Interviewer: The target is a peptidase A2 domain-containing protein from the Microgenomates group: MSLTSSRFPYIQVILRVLNNIFKVEALIDTGFDGDVTVPPEMILNGKSPRGYLPWTLASGTKVNAPYFLGKIKIGKFKPFNVLITALGDEPLVGRGVTDKFKVIFDHGRKVVIEL

The starting minibinder is: HVKESDGEFLFNVIELHRLPGGRRLLVVSDYFRDKDGRDYVRVRWTLITPDHEMIPIPPSPIVYIPPQ

A model of the two together, with the target as the first chain:
Amino acid sequence: MSLTSSRFPYIQVILRVLNNIFKVEALIDTGFDGDVTVPPEMILNGKSPRGYLPWTLASGTKVNAPYFLGKIKIGKFKPFNVLITALGDEPLVGRGVTDKFKVIFDHGRKVVIEL
Amino acid sequence: HVKESDGEFLFNVIELHRLPGGRRLLVVSDYFRDKDGRDYVRVRWTLITPDHEMIPIPPSPIVYIPPQ
Repeated sequence: MSLTSSRFPYIQVILRVLNNIFKVEALIDTGFDGDVTVPPEMILNGKSPRGYLPWTLASGTKVNAPYFLGKIKIGKFKPFNVLITALGDEPLVGRGVTDKFKVIFDHGRKVVIEL
Repeated sequence: HVKESDGEFLFNVIELHRLPGGRRLLVVSDYFRDKDGRDYVRVRWTLITPDHEMIPIPPSPIVYIPPQ
């Protein structure tokens, strides 16, 4: 399956947290060993997080970021559970997601996702 | 016009769009069902500055969704 977005190496994903559906273009970040991040502005609107986790950013700055339990849907693949952390300026998917797939970065132009 | 906002919330769809100058537009489409079983949507926009200030924009009028 080939997934196309307006930018490389991004993929379109759908995230679900209760009655909130997030349609996002997410950056594949192989340096992030968690599941998913989304900007706080997208997810913190009146929702109580499941908890907080400490993160050390690339700058060395330490933060406690709220997280939520949700599901991710990628293309036609079966959805699965993920932790969604409110952090950063753009949606990211990390190794907690990408390690479930064969991920091909094709000449800097497209991302191919296969089981 | 007085009772249109009293519908039962069903779910929302949330999108984030990049704009020039490091700004972002948060778009939230809220879906409701009124007492007559008709579904409708109201869209809310928020401009997010590069400094993470959130500036609300007046929401859309409600729009009824045709029956399926």

Designer: Every structure and binding outcome here is computed, not measured.

Interviewer: Would changing the binder's isoleucine 14 to tyrosine help or hurt the interaction?

Designer: Hurt, the prediction says. Ile14, in the binder's first strand, rests against the target's Asn20, Phe22 and Met42, while its backbone hydrogen-bonds with Ile21 and Lys23. The tyrosine candidate has no reliable placement on the target. A large ring with a polar tip may fit poorly where isoleucine sits.

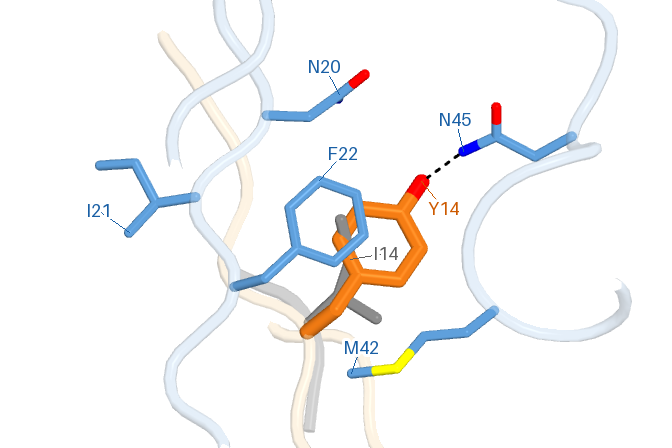
Isoleucine 14 to tyrosine near target Asn20, Ile21, Phe22, Met42 and Asn45, with the old side chain gray, the new one orange and target residues blue. Dashes in these pictures mark polar contacts in a single prediction; the text follows the consensus of the predictions, so the two can differ.

Interviewer: Suppose I claim that changing aspartate 39 to glutamate leaves binding about equal. True or false?

Designer: True, as modelled. Neither residue, on the binder's third strand, keeps a consistent contact with the target, so the extra length probably has nothing to act on. The starting design remains the current lead.

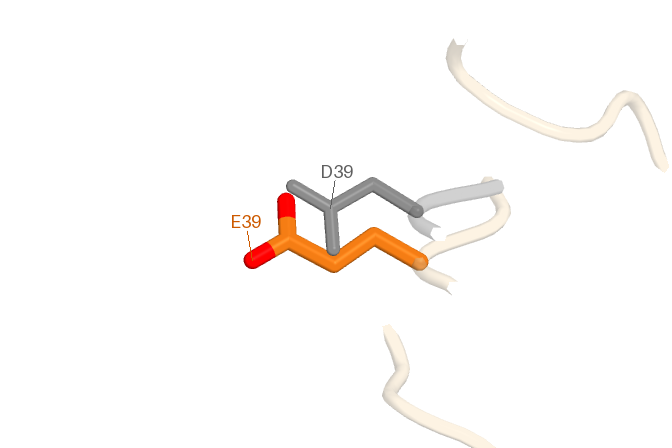
Aspartate 39 to glutamate, with no target residue close enough to draw.

Interviewer: True or false: changing arginine 18 to aspartate would outperform the current lead.

Designer: False, it is predicted to underperform. The binder's Arg18 lies against the target's Arg7 despite their shared positive charge. An acid looks like a natural partner, but the aspartate candidate has no dependable bound structure. Perhaps contact with the long arginine side chain outweighs the repulsion.

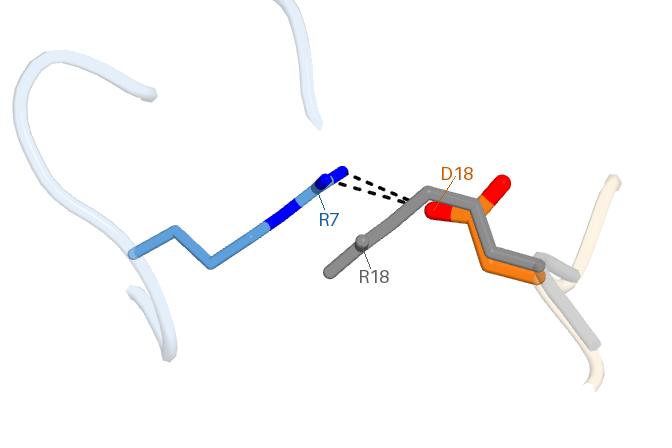
Arginine 18 to aspartate beside target Arg7.

Interviewer: Is changing arginine 24 to glutamine likely to hurt?

Designer: Yes, predicted binding is weaker. From the second strand, the binder's Arg24 forms a salt bridge with the target's Glu41 and hydrogen-bonds to the backbone of Asp89. Glutamine is shorter and neutral, so it cannot supply that salt bridge, which may be why the modelled complex becomes uncertain.

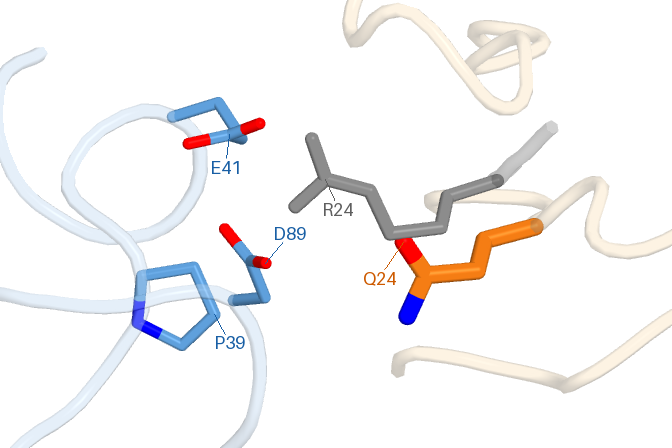
Arginine 24 to glutamine near target Pro39, Glu41 and Asp89.

Interviewer: How would changing glutamate 15 to valine affect engagement with the target?

Designer: It weakens predicted engagement greatly. Glu15, in the binder's first strand, only grazes the target's Lys23 and Met42, yet with valine no convincing arrangement emerges. Such light contacts don't explain so large a loss.

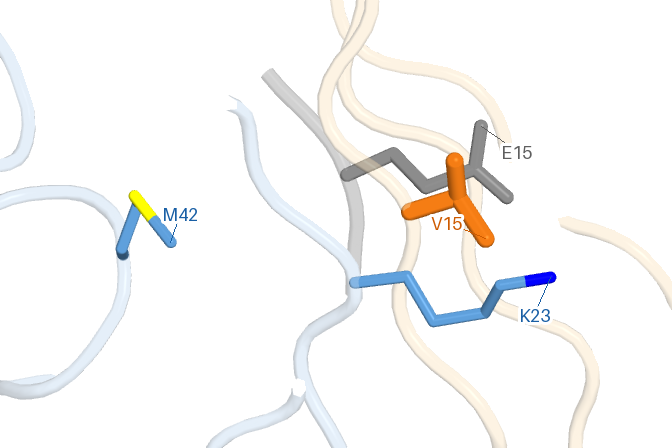
Glutamate 15 to valine near target Lys23 and Met42.

Interviewer: What does changing isoleucine 14 to valine do to the thermodynamic favorability of binding?

Designer: It drops sharply in the prediction, and the binder's placement becomes unreliable. Valine keeps the branching but has one carbon fewer to offer the target's Phe22 and Met42. Since tyrosine also fares poorly, I infer that this site needs a close match in size and shape.

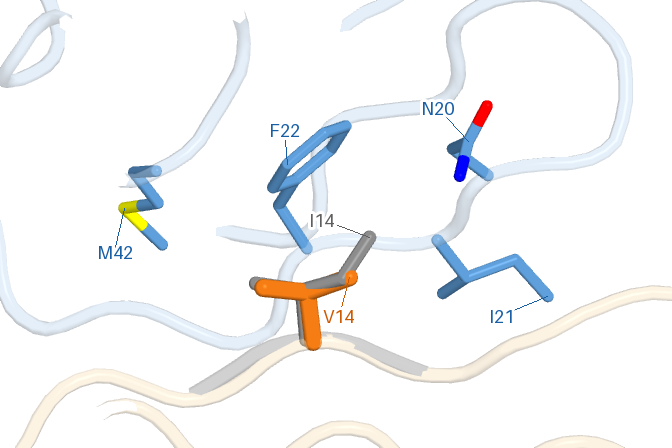
Isoleucine 14 to valine near target Asn20, Ile21, Phe22 and Met42.

Interviewer: Would changing asparagine 12 to glutamine help or hurt?

Designer: It is expected to hurt. The binder's Asn12 pairs backbone to backbone with the target's Asn19 and Ile21, and also hydrogen-bonds to Asn20. Glutamine gives no trustworthy complex. Its more flexible side chain may sit poorly beside this strand pairing, though that is a guess.

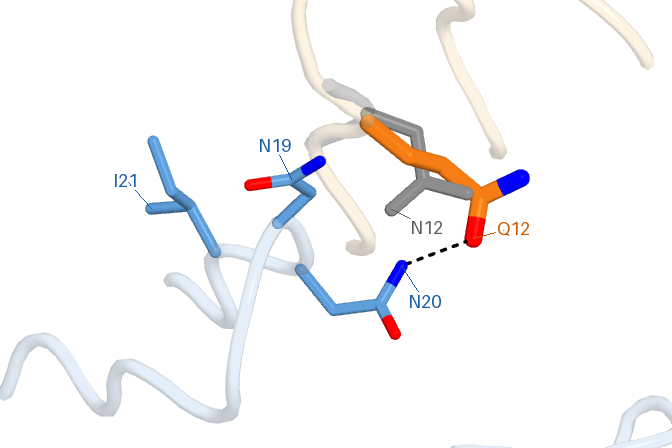
Asparagine 12 to glutamine near target Asn19, Asn20 and Ile21.

Interviewer: Say I claim that changing asparagine 12 to histidine gives about the same binding as the current lead. True or false?

Designer: False, it is predicted to bind far better. His12 keeps the backbone pairing, gives up the hydrogen bond to the target's Asn20, and settles against Leu44. The binder's Ile14 and Val28 now reach Leu44 too, and its Val13 meets the target's Ile21. A flat ring may cover that leucine better than either amide, helping its neighbors close in. This candidate becomes the current lead, and later changes build on it.

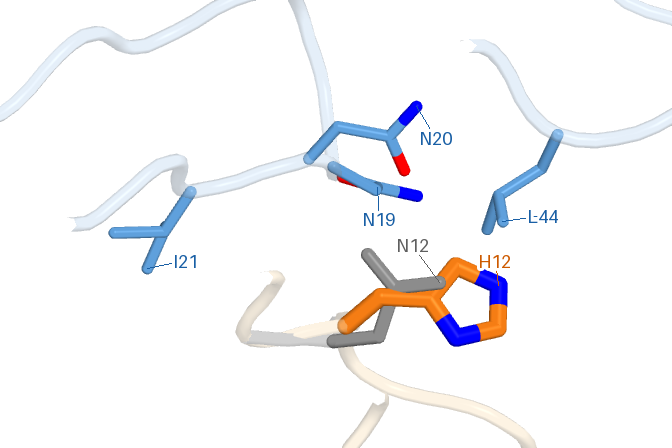
Asparagine 12 to histidine near target Asn19, Asn20, Ile21 and Leu44.

Interviewer: True or false: changing arginine 18 to glutamate would beat the current lead.

Designer: False, it falls far behind in predicted binding. Arg18 still leans on the target's Arg7 in the current lead, whereas the glutamate candidate finds no credible position. Both acids lose, so simple charge pairing with Arg7 seems a poor guide.

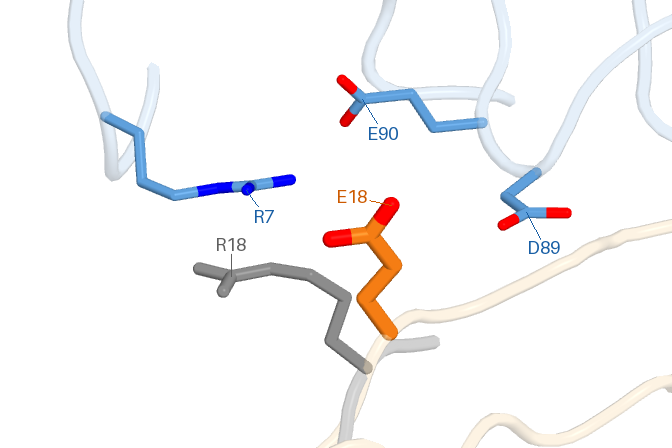
Arginine 18 to glutamate, overlaid on the earlier design's pose, near target Arg7, Asp89 and Glu90.

Interviewer: Is changing glutamate 15 to arginine likely to harm the interaction?

Designer: Yes, severely, according to the prediction. The glancing contacts with the target's Lys23 and Met42 give way to an uncertain complex. A positive charge near Lys23 could be unwelcome, but neutral valine also loses badly, so repulsion cannot be the whole explanation.

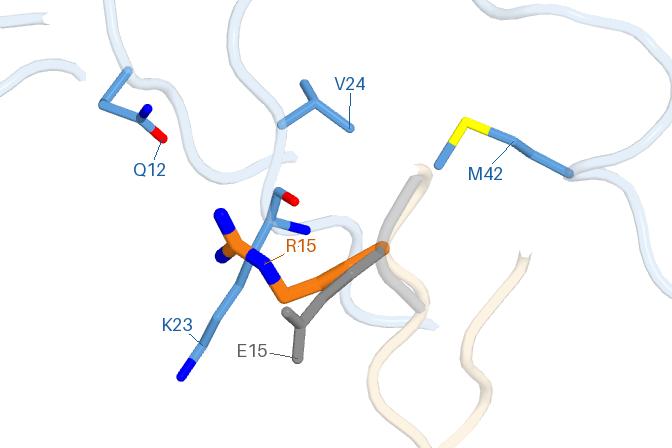
Glutamate 15 to arginine, overlaid on the earlier design's pose, near target Gln12, Lys23, Val24 and Met42.

Interviewer: How would changing arginine 24 to asparagine alter engagement?

Designer: Modelled engagement becomes much weaker, with no reliable bound structure. Like glutamine, asparagine lacks the charge and reach that let arginine link the target's Glu41 with the Asp89 backbone. Hydrogen-bonding ability alone appears insufficient.

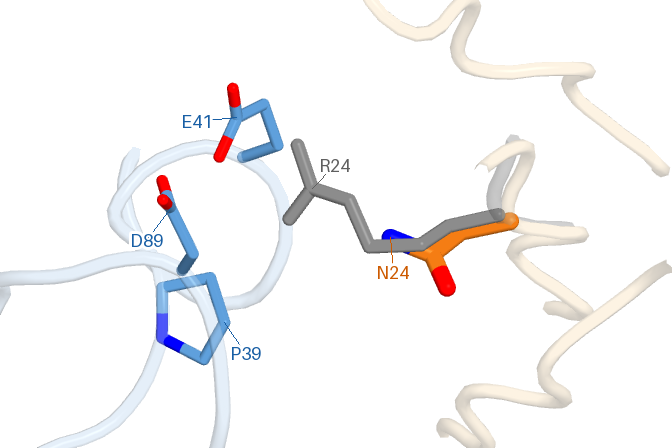
Arginine 24 to asparagine near target Pro39, Glu41 and Asp89.

Interviewer: How is the favorability of binding affected by changing valine 28 to leucine?

Designer: Computed favorability goes down. Both residues touch the target's Leu44 from the binder's second strand, so the contacts don't explain it. Leucine might crowd the spot, or suit the strand less well than valine, which branches closer to the backbone.

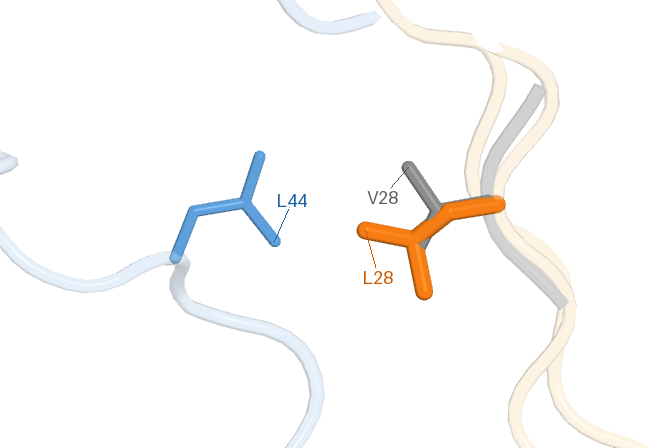
Valine 28 to leucine beside target Leu44.

Interviewer: Would changing glutamate 15 to aspartate help or hurt?

Designer: Hurt, and by a lot, in the prediction. Asp15 still brushes the target's Lys23 and Met42. Elsewhere, the binder's Arg18 gains a salt bridge with the target's Glu90, while Arg24 loses its hydrogen bond to the Asp89 backbone. Keeping the negative charge is apparently not enough. Glutamate may help hold the strand in shape, but the contacts don't establish that.

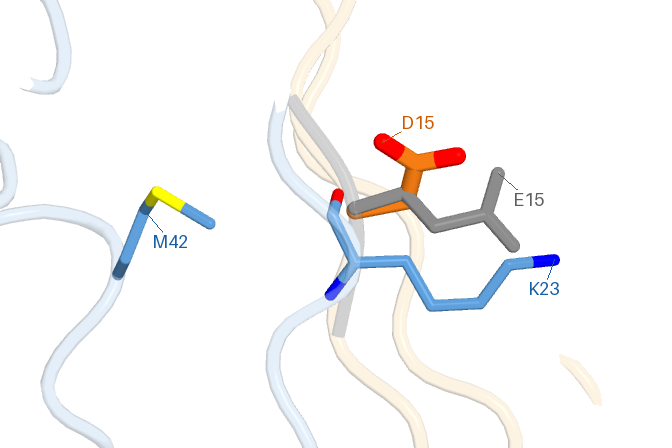
Glutamate 15 to aspartate near target Lys23 and Met42.

Interviewer: My claim is that changing leucine 16 to alanine leaves binding about equal. True or false?

Designer: False, predicted binding is far worse. Leu16, in the binder's first strand, covers the target's Pro39 and Met42. With alanine the placement is doubtful, probably because a lone methyl group cannot fill that nonpolar space.

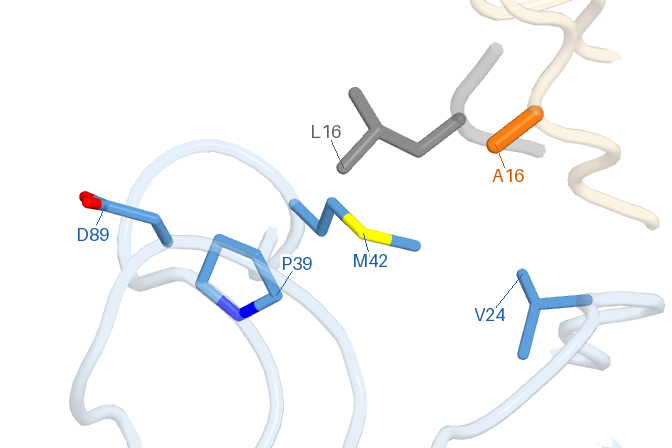
Leucine 16 to alanine near target Val24, Pro39, Met42 and Asp89.

Interviewer: True or false: changing histidine 52 to arginine would outperform the current lead.

Designer: True, it is predicted to bind better. His52, on the binder's fourth strand, hydrogen-bonds to the target's Glu41. Arginine makes that a salt bridge and adds a hydrogen bond to the backbone of the target's Gly88. The binder's Arg24 also comes to rest on Asp89, although Val13 loses touch with Ile21. A long, positive side chain plausibly suits this acidic patch. This candidate is now the current lead.

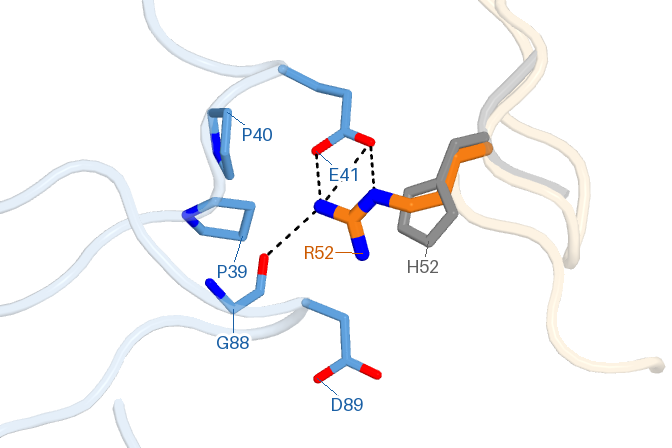
Histidine 52 to arginine near target Pro39, Pro40, Glu41, Gly88 and Asp89.

Interviewer: Is changing leucine 16 to methionine likely to hurt?

Designer: No, the predicted interaction stays about the same. Methionine covers the target's Pro39 and Met42 as leucine does. Taken with alanine, that suggests the position needs nonpolar bulk but allows some freedom of shape. The current lead keeps leucine.

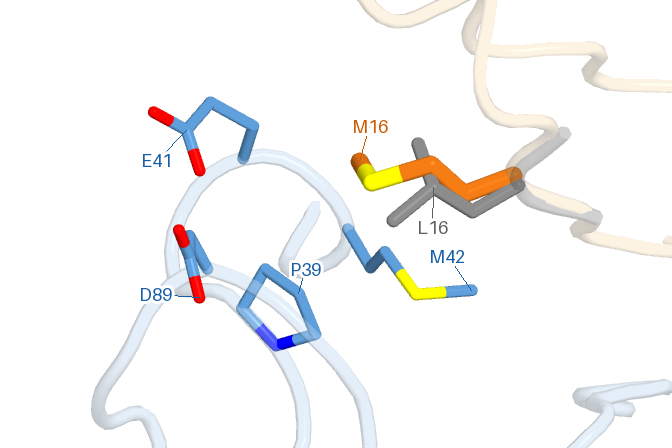
Leucine 16 to methionine near target Pro39, Glu41, Met42 and Asp89.

Interviewer: Which design comes out best overall?

Designer: The one combining asparagine 12 to histidine with histidine 52 to arginine. It has a confidently modelled interface and is predicted to bind far better than the start. Its sequence is: HVKESDGEFLFHVIELHRLPGGRRLLVVSDYFRDKDGRDYVRVRWTLITPDREMIPIPPSPIVYIPPQ

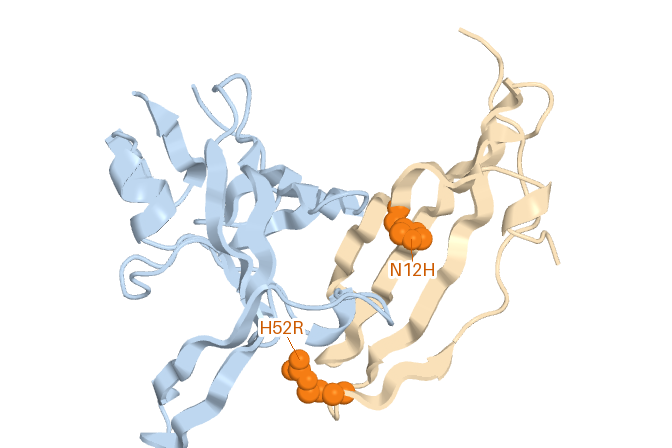
The final complex, with the target pale blue, the binder pale orange and the side chains that differ from the start as orange spheres.

Interviewer: What does this target want from a binder?

Designer: The predictions favor a strand whose backbone, at binder positions 12 and 14, pairs with the target's Asn19, Ile21 and Lys23. Beside it, they favor well-fitted cover for the target's Phe22, Pro39, Met42 and Leu44: histidine at 12, isoleucine at 14, leucine or methionine at 16, and valine at 28. The binder's Phe9, Phe11, Val13 and Leu26 add packing, though their importance is untested. Around the target's Glu41 and the backbone of Gly88 and Asp89, the predictions favor long, positive arginines at binder positions 24 and 52.

They argue against glutamine at 12, tyrosine or valine at 14, alanine at 16, neutral amides at 24 and leucine at 28. They also favor keeping the binder's Glu15, although it hardly meets the target, and avoiding acids in place of Arg18, however inviting the target's Arg7 makes them look.